Designing a Minibinder Against an Acyl-CoA Thioesterase

The target is acyl-CoA thioesterase from Desulfonatronum: MEKIQSYINDNDRLARHLGIEIVAVGLGTATARMELAEEHTNSLGMAHGATLFALADLAFAAASNSHGSVAVGVQAGIHFHHSVSSGTLTATAKEVSRSRRLASYLVEVRDASDNLVATFQAMAYRKKEVLSC

The starting design is a 66-residue minibinder: SSDSVNFVIKNIKDKDELLDLAEDLLTVMRENPPDPGFARSARQVFDSLERYFPDDPELRAIFRRR

Backbone model:
């Protein structure tokens, strides 16, 4: 768990650029967090959809890789429910199902007031290859 | 158009992994997972397998069971 958390936080360059980090990893679960700043906002001063996608995607990456096999996203989708302009954003990923080669995840993105900002759904292809971290 | 390419799927080299993935996708498509959206998503990925590997006889056997 700690190895995948550190590996992602140390090596994901987009997440580093955006200030997104993994703060917890369990088997099939992960939590990512960021502080929303001006560079993360759209032309209306609200969290950019791409920012919310990146936050949720990192949580999904950690959760899907938490079992020791390399897992790669093959599909993702996001729904936006509540706008947000500042503060801490938290993405919580949870595994819905897992088979030999396929696993499915739901991620909830919430703001500091616990408003549901976005929901994210994704599937990962699970390789035979073992994580080298 | 819907001609986007899933390079992860297209570039799978291990035949056993590809067959197992196709079977797992088929299972999700049929079994109405807890989130109904997953069946639709699995179908989209499954259809991309058919586009990328149309002539593989082992995969074709799986595609026929859709």
């Amino acid at each position: 768990m700690e190895k995948i958390q550190s590996y992602i936080n140390d090596n994901d360059r987009l997440a580093r650029h955006l200030g997104i980090e993994i703060v917890a990893v369990g088997l099939g679960t992960a939590t990512a967090r960021m502080e929303l700043a001006e560079e993360h906002t759209n032309s209306l001063g609200m969290a950019h959809g791409a920012t919310l996608f990146a936050l949720a995607d990192l949580a999904f990456a950690a959760a899907s890789n938490s079992h020791g096999s390399v897992a790669v996203g093959v599909q993702a989708g996001i729904h936006f429910h509540h706008s947000v302009s500042s503060g801490t954003l938290t993405a919580t990923a949870k595994e819905v199902s897992r088979s030999r080669r396929l696993a499915s995840y739901l991620v909830e993105v919430r703001d500091a007031s616990d408003n549901l900002v976005a929901t994210f759904q994704a599937m990962a292809y699970r390789k035979k290859e073992v994580l080298s971290c | 158009s819907s001609d986007s390419v899933n390079f992860v799927i297209k570039n799978i080299k291990d035949k056993d992994e590809l067959l197992d993935l196709a079977e797992d996708l088929l299972t999700v498509m049929r079994e109405n997972p807890p989130d109904p959206g997953f069946a639709r998503s699995a179908r989209q990925v499954f259809d991309s397998l058919e586009r990328y590997f149309p002539d593989d006889p082992e995969l074709r056997a799986i595609f026929r069971r859709r």

Nothing here is measured in an assay; every structure and every effect on binding is a model's prediction.

1. We begin with three binder substitutions: glutamate 17 to aspartate, aspartate 20 to serine and phenylalanine 38 to methionine. Glu17 hydrogen-bonds to target Tyr125 and the Lys128 backbone, Asp20 forms a salt bridge with target Arg100, and Phe38 rests against target Val96, Ser104, Leu106 and Gln121. Claim: this variant is predicted to bind better than the starting design, our incumbent. Agree or disagree? Result: Disagree; it is predicted to bind worse. Asp17 pairs with target Arg101 but loses both hydrogen bonds, Ser20 trades the salt bridge for a hydrogen bond, and Met38 misses target Leu106 and Gln121. Any of these losses could contribute.

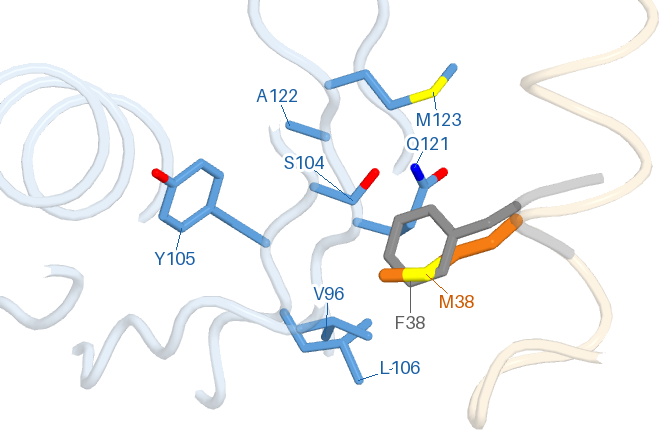
Binder phenylalanine 38 to methionine, with the old side chain gray, the new one orange and target residues, including Val96, Ser104 and Gln121, blue. Each close-up shows one of several predicted models, with close polar atoms joined by dashes; the text follows the consensus of the predictions, so the two can differ.

2. Now take phenylalanine 38 to tyrosine alone, adding a hydroxyl to the binder ring that touches target Val96, Ser104, Leu106 and Gln121. Should we expect a downgrade from the incumbent? Result: Yes, a predicted downgrade. Tyr38 hydrogen-bonds to the backbone of target Tyr105 but leaves Leu106, and binder Asn6 loses its hydrogen bond to the backbone of target Val74. The new polar contact apparently does not repay what is lost.

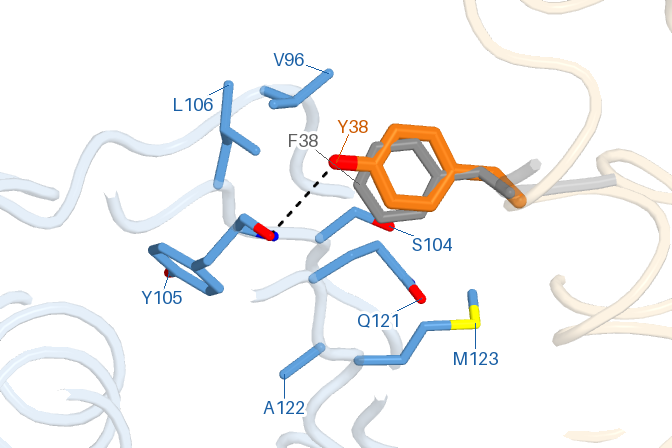
Binder phenylalanine 38 to tyrosine, beside target Val96, Ser104, Tyr105 and Leu106.

3. This step combines valine 8 to alanine, aspartate 20 to arginine and leucine 25 to phenylalanine. The binder's Val8 touches target Val72, Val74 and Tyr125, its Asp20 pairs with target Arg100, and its Leu25 meets target Leu102. Pick the word for predicted binding: stronger or weaker? Result: Much weaker. The model cannot place the binder reliably. An arginine facing target arginines is a plausible problem, but the other substitutions also alter nonpolar contacts.

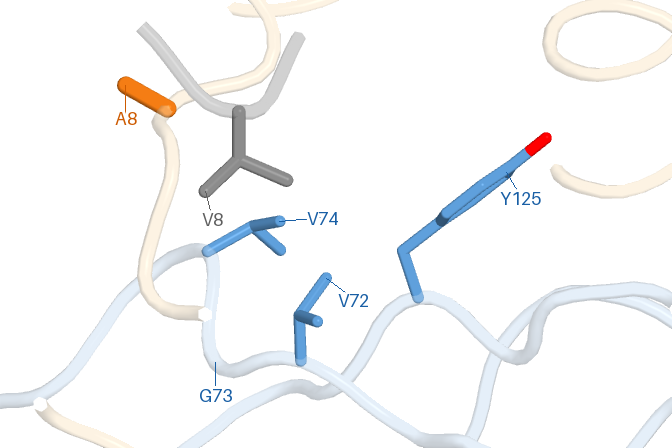
Binder valine 8 to alanine, with target Val72, Gly73, Val74 and Tyr125.

4. Consider aspartate 20 to asparagine, in the binder's first helix. Asp20 pairs with Arg100 and leans on Arg101, both in a target loop. Claim: the variant is a better predicted binder than the incumbent. Agree or disagree? Result: Disagree; its computed binding is worse. Asn20 touches both arginines but forms no salt bridge. Since the shape hardly changes, the missing negative charge is the likely cause.

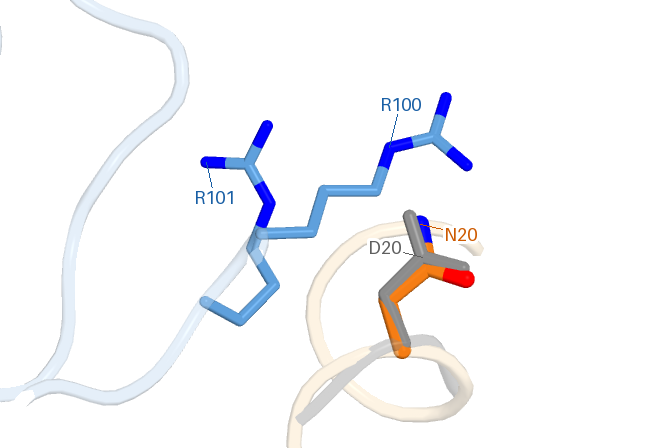
Binder aspartate 20 to asparagine, near target Arg100 and Arg101.

5. Further along that helix comes leucine 25 to tyrosine, replacing the binder side chain that sits against target Leu102. Should this count as a predicted downgrade? Result: Yes, and the predicted loss is large. No dependable bound arrangement emerges, so there are no new contacts to inspect. A bulky ring with a polar tip may fit poorly where two leucines meet.

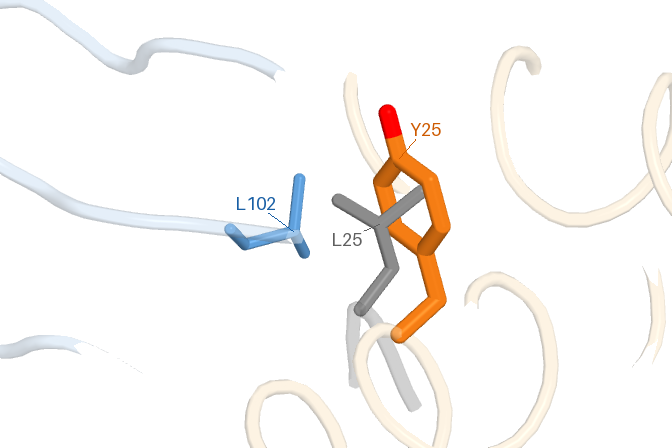
Binder leucine 25 to tyrosine, next to target Leu102.

6. Next the binder receives isoleucine 12 to leucine, leucine 21 to tyrosine and phenylalanine 38 to asparagine. Ile12 and Leu21 both touch target Tyr125, Leu21 also reaches target Arg101 and Leu102, and Phe38 covers the target strands around Ser104. Is modelled binding stronger or weaker? Result: Far weaker. The binder's position becomes uncertain. Disturbing several nonpolar contacts together probably costs too much, though we cannot divide the blame.

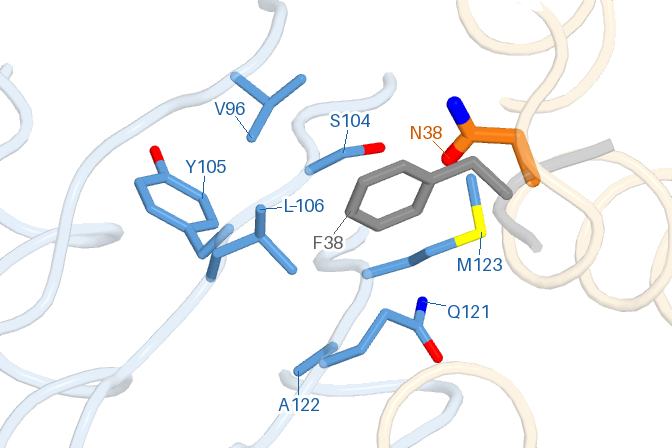
Binder phenylalanine 38 to asparagine, with target Val96, Ser104, Leu106 and Gln121.

7. Try valine 8 to isoleucine, glutamate 17 to arginine and serine 41 to proline. The binder's Val8 touches target Val72, Val74 and Tyr125, its Glu17 lies against target Lys127 and bonds to Tyr125, and its Ser41 hydrogen-bonds to target Gln75 and Gln121. Claim: predicted binding improves. Agree or disagree? Result: Disagree; the prediction is worse. The binder shifts, Ile8 finds no lasting partner, Arg17 sits near the likewise positive target Lys127, and Pro41 touches target Gln121 and Met123 without hydrogen bonds. Charge repulsion and a proline within a helix are both reasonable suspects.

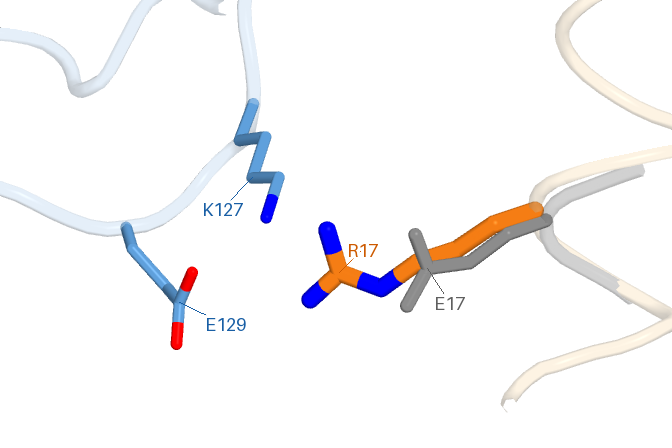
Binder glutamate 17 to arginine, with target Lys127 and Glu129.

8. Here we have aspartate 20 to alanine, leucine 25 to phenylalanine and phenylalanine 38 to leucine. In the incumbent, these binder positions meet target Arg100, Leu102 and the patch around Ser104, respectively. Would you expect a downgrade? Result: Yes, a severe predicted downgrade. The model offers no trustworthy placement. Losing the charge at binder position 20 probably contributes, as step 4 suggests, but this combination isolates nothing.

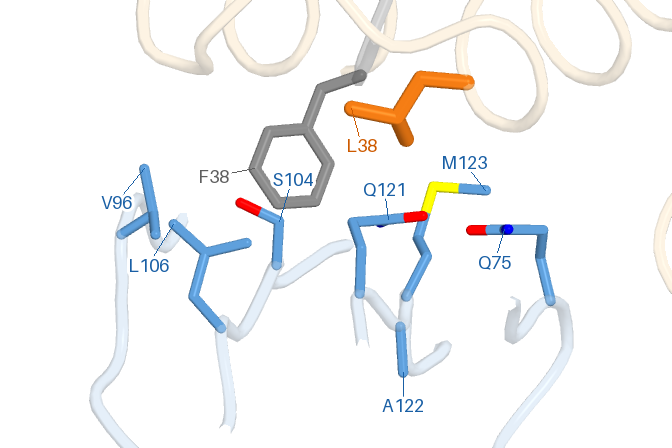
Binder phenylalanine 38 to leucine, among target Val96, Ser104, Leu106 and Met123.

9. Aspartate 24 to glutamate lengthens a side chain in the binder's first helix by one carbon. Asp24 touches target Leu102 and hydrogen-bonds to target Ser99 and the backbone of Arg100 and Arg101. Which word fits predicted binding: stronger or weaker? Result: Stronger, and this variant becomes the incumbent. Glu24 gives up those hydrogen bonds, lies along target Arg100, Arg101 and Leu102, and forms a salt bridge with Arg100. The binder also shifts, bringing its Phe7, Asn11 and Ile12 against target Val74, Gly73 and Val72, while other contacts with that strand lapse. The extra reach probably helps the acid meet the arginine's charge, although the repositioning may matter too.

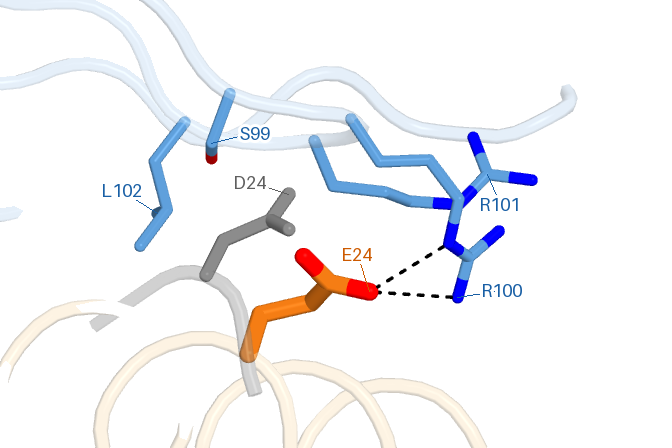
Binder aspartate 24 to glutamate, beside target Ser99, Arg100, Arg101 and Leu102.

10. With Glu24 carried forward, we try serine 4 to glutamate in the binder's opening loop, where Ser4 only grazes target Ala76. Claim: this is a better predicted binder than the new incumbent. Agree or disagree? Result: Disagree; the prediction is about equal, and the incumbent stays. Glu4 makes no sustained contact, which may explain the indifference. Binder Asn11 loses its hydrogen bond to the backbone of target Gly73 at little apparent cost.

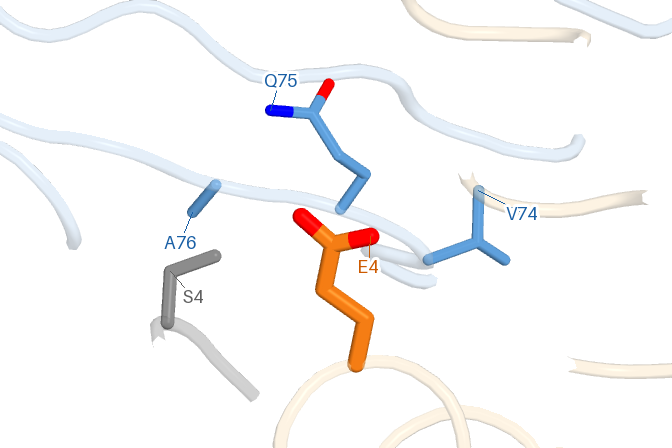
Binder serine 4 to glutamate, with target Val74, Gln75 and Ala76.

11. Now phenylalanine 38 to leucine comes alone. In the shifted incumbent, this ring in the binder's second helix touches target Ser97 through Ser99, Leu102 through Ser104, and Met123. Should the variant be considered a predicted downgrade? Result: Yes, modelled binding declines. Of those target partners, Leu38 keeps only Ala103, Ser104 and Met123. Being nonpolar seems insufficient here; a broad, flat ring probably covers the strands better.

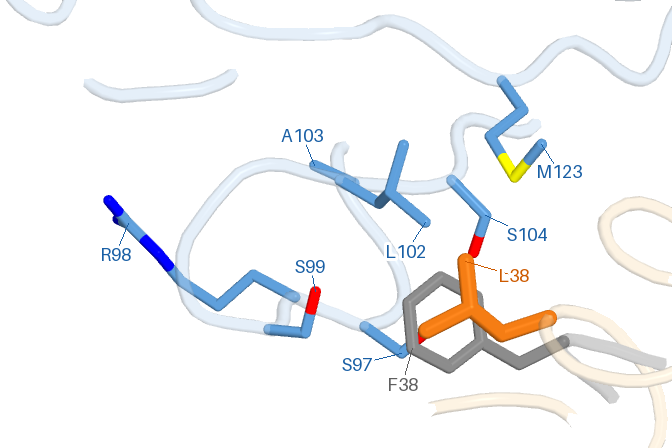
Binder phenylalanine 38 to leucine, with target Ser97, Ala103, Ser104 and Met123.

12. Asparagine 6 to serine changes a binder loop residue that has had no regular target partner since step 9. Choose a word for computed binding: stronger or weaker? Result: Neither; it is about equal, and Asn6 stays. Ser6 also remains free of lasting contact. Exchanging small polar residues at an unengaged position presumably gives the target little to distinguish.

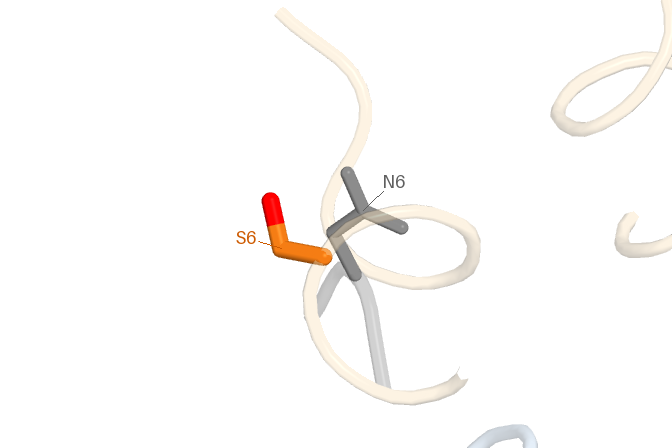
Binder asparagine 6 to serine, with no target residue near enough to draw.

13. Take glutamate 17 to aspartate, leucine 25 to valine and phenylalanine 38 to tryptophan. The binder's Glu17 now forms a salt bridge with target Lys127, its Leu25 touches target Leu102, and its Phe38 spans the patch described in step 11. Claim: the variant is predicted to outbind the incumbent. Agree or disagree? Result: Disagree; it is predicted to bind far worse. Asp17 exchanges the salt bridge for hydrogen bonds to target Tyr125, Val25 still touches target Leu102, and Trp38 misses target Arg98 and Ser99. The binder's opening loop changes partners too. Each substitution preserves chemical class, so size and reach probably matter, though we cannot say where most.

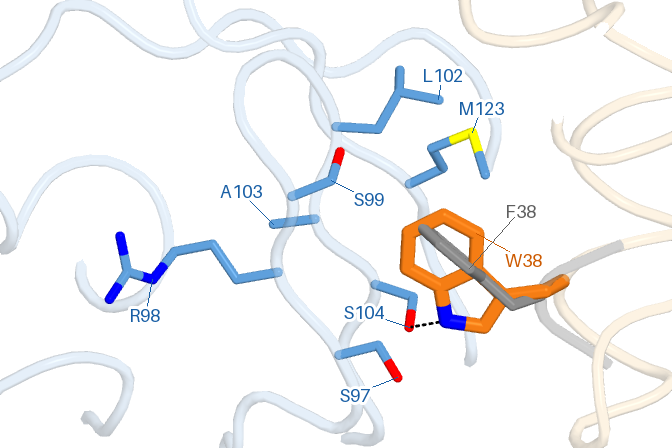
Binder phenylalanine 38 to tryptophan, with target Ser97, Leu102, Ser104 and Met123.

14. Leucine 25 to histidine puts an imidazole ring at the binder position that touches target Leu102. We would like to know whether to expect a downgrade. Is it one? Result: Yes, a large predicted downgrade. The model settles on no convincing complex. Together with the tyrosine in step 5, this suggests that a polar ring cannot reproduce leucine's nonpolar fit.

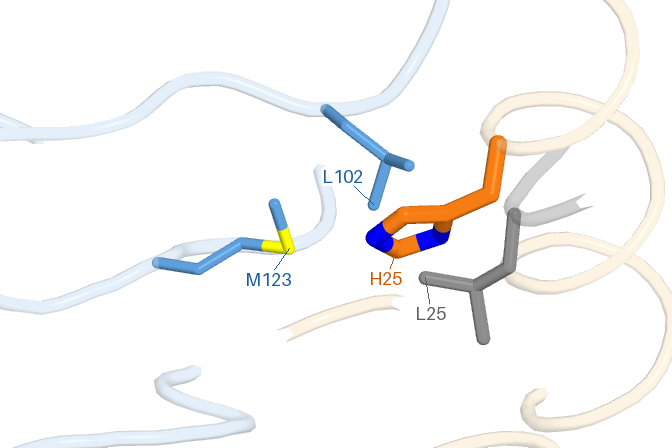
Binder leucine 25 to histidine, near target Leu102 and Met123.

15. Aspartate 35 to threonine alters the loop between the binder's first two helices, where Asp35 hydrogen-bonds to target Ser97. Is predicted binding stronger or weaker? Result: Weaker. Thr35 holds no steady contact, and the binder shifts. Its Asp14 gains a salt bridge with target Lys128, while its Phe7, Asn11 and Ile12 lose contacts along target Val72 through Val74. The aspartate's hydrogen bond may help set the binder's orientation.

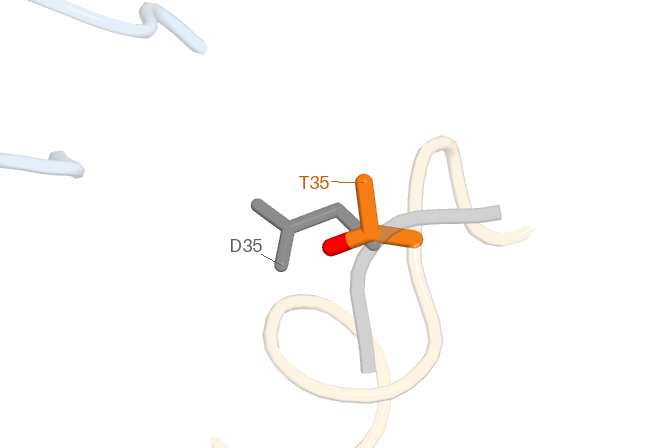
Binder aspartate 35 to threonine, with no target residue within drawing distance.

16. This step joins phenylalanine 7 to serine, asparagine 11 to serine and leucine 25 to aspartate. The binder's Phe7 lies along target Gly73 through Gln75, its Asn11 touches target Val72 and bonds to the Gly73 backbone, and its Leu25 meets target Leu102. Claim: the variant binds better in the model. Agree or disagree? Result: Disagree; modelled binding is far worse. The binder has no well-defined placement. A charge against target Leu102 is a likely liability, but the loop substitutions may share responsibility.

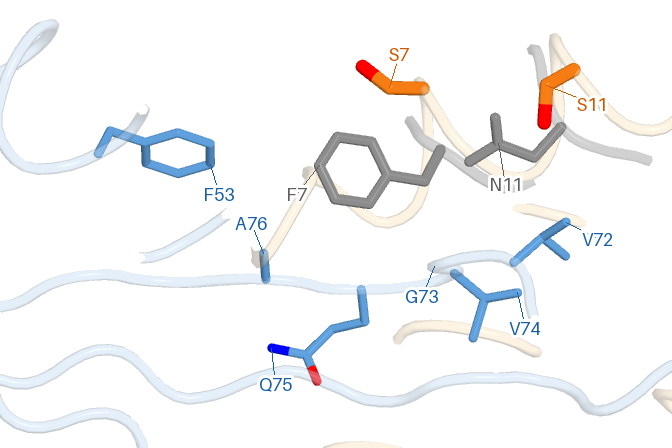
Binder phenylalanine 7 to serine and asparagine 11 to serine, with target Val72 through Ala76.

17. Consider serine 4 to glutamate, isoleucine 9 to phenylalanine and arginine 30 to lysine. Binder Ser4 just brushes target Ala76, while Ile9 in the binder's opening loop and Arg30 in its first helix have no consistent target partners. Should we expect a downgrade? Result: No, a predicted upgrade, and all three substitutions join Glu24 in the new incumbent. None of the new side chains engages the target steadily, and binder Phe7, Val8 and Asn11 lose contacts with target Val74 or Gly73. The contacts do not explain the gain. Glu4 alone is about neutral in step 10, and the other two are never tried separately.

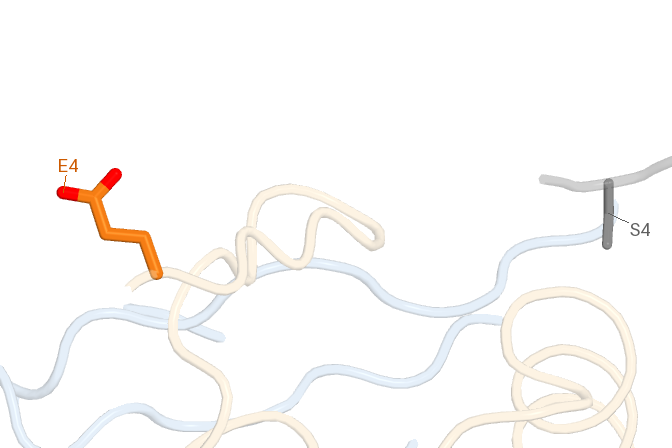
Binder serine 4 to glutamate, with no target residue close enough to show.

18. Next come glycine 37 to glutamine, phenylalanine 38 to tyrosine and leucine 59 to phenylalanine. Of these binder residues, only Phe38 regularly touches the target, across the patch including Ser99, Leu102 and Met123. Pick the word for predicted binding: stronger or weaker? Result: Neither; it is about equal, so the incumbent stays. Gln37 hydrogen-bonds to target Gln121, and Tyr38 to target Ser99 and the backbone of Ser99 and Leu102. However, binder Glu17 loses its salt bridge with target Lys127, and binder Asp35 its bond to target Ser97. Gains and losses may cancel.

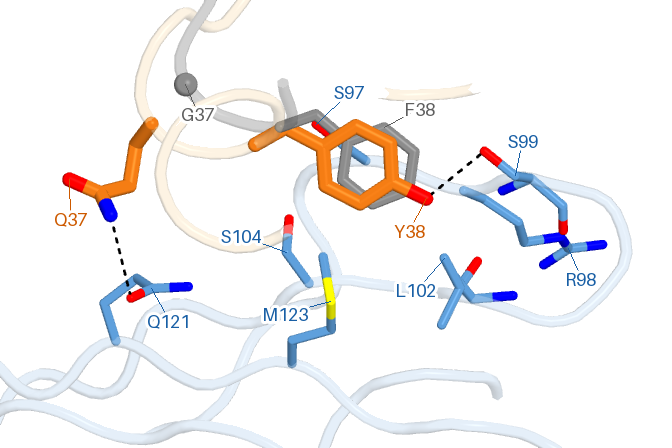
Binder phenylalanine 38 to tyrosine and glycine 37 to glutamine, with target Ser99, Leu102 and Gln121.

19. Glycine 37 to glutamine and phenylalanine 38 to tyrosine now accompany arginine 64 to alanine. Binder Phe38 covers the same target patch, while Gly37 and Arg64, the latter in the binder's third helix, lack lasting target contacts. Claim: this variant is a better predicted binder than the incumbent. Agree or disagree? Result: Disagree; it is predicted to bind far worse. No reliable complex is available to explain why. Arg64 might support the binder's own fold, but this variant also lacks the Phe59 of step 18, so the cause remains open.

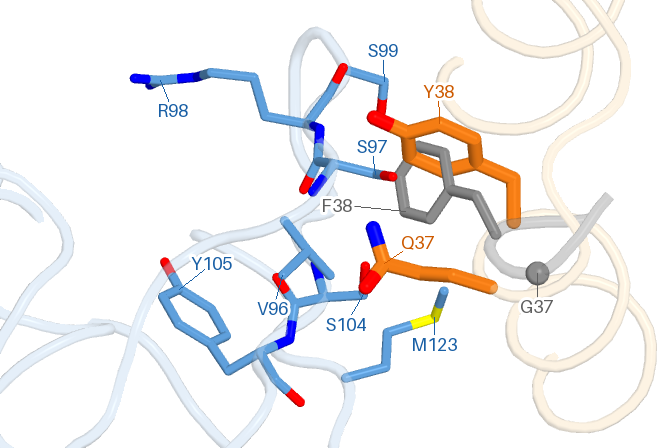
Binder phenylalanine 38 to tyrosine and glycine 37 to glutamine, with target Ser97, Ser99, Ser104 and Met123.

The best design overall comes from step 17 and carries serine 4 to glutamate, isoleucine 9 to phenylalanine, aspartate 24 to glutamate and arginine 30 to lysine. It is predicted to bind far better than the starting design, and its interface is modelled with confidence.

Its sequence is: SSDEVNFVFKNIKDKDELLDLAEELLTVMKENPPDPGFARSARQVFDSLERYFPDDPELRAIFRRR

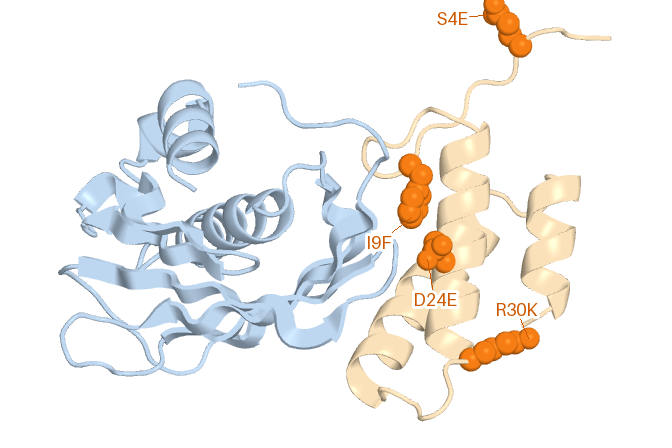
The whole final complex, with the target pale blue, the binder pale orange and side chains that differ from the start as orange spheres.

What, then, does this target want from a binder? The predictions favor acidic side chains facing its positive loops: binder Glu17 at target Lys127, binder Asp20 at target Arg100 and Arg101, and glutamate rather than aspartate at binder position 24, reaching target Arg100. Alongside these, they favor aliphatic contacts, with binder Ile12 and Leu21 against target Tyr125, binder Leu25 against target Leu102, and binder Val45, never varied, against target Val74. Binder Phe38 covers the target strands around Ser104 and Met123, while binder Asp35 and Ser41 supply hydrogen bonds to target Ser97 and Gln121. The evidence is most direct at binder positions 20, 24, 25, 35 and 38, where single substitutions change the outcome.

The predictions argue against neutralizing binder Asp20, replacing Asp35 with threonine, or exchanging Phe38 alone for leucine or tyrosine, even when a new hydrogen bond appears. Most consistently, they favor keeping binder Leu25: every variant that replaces it, alone or in combination, is predicted to bind far worse.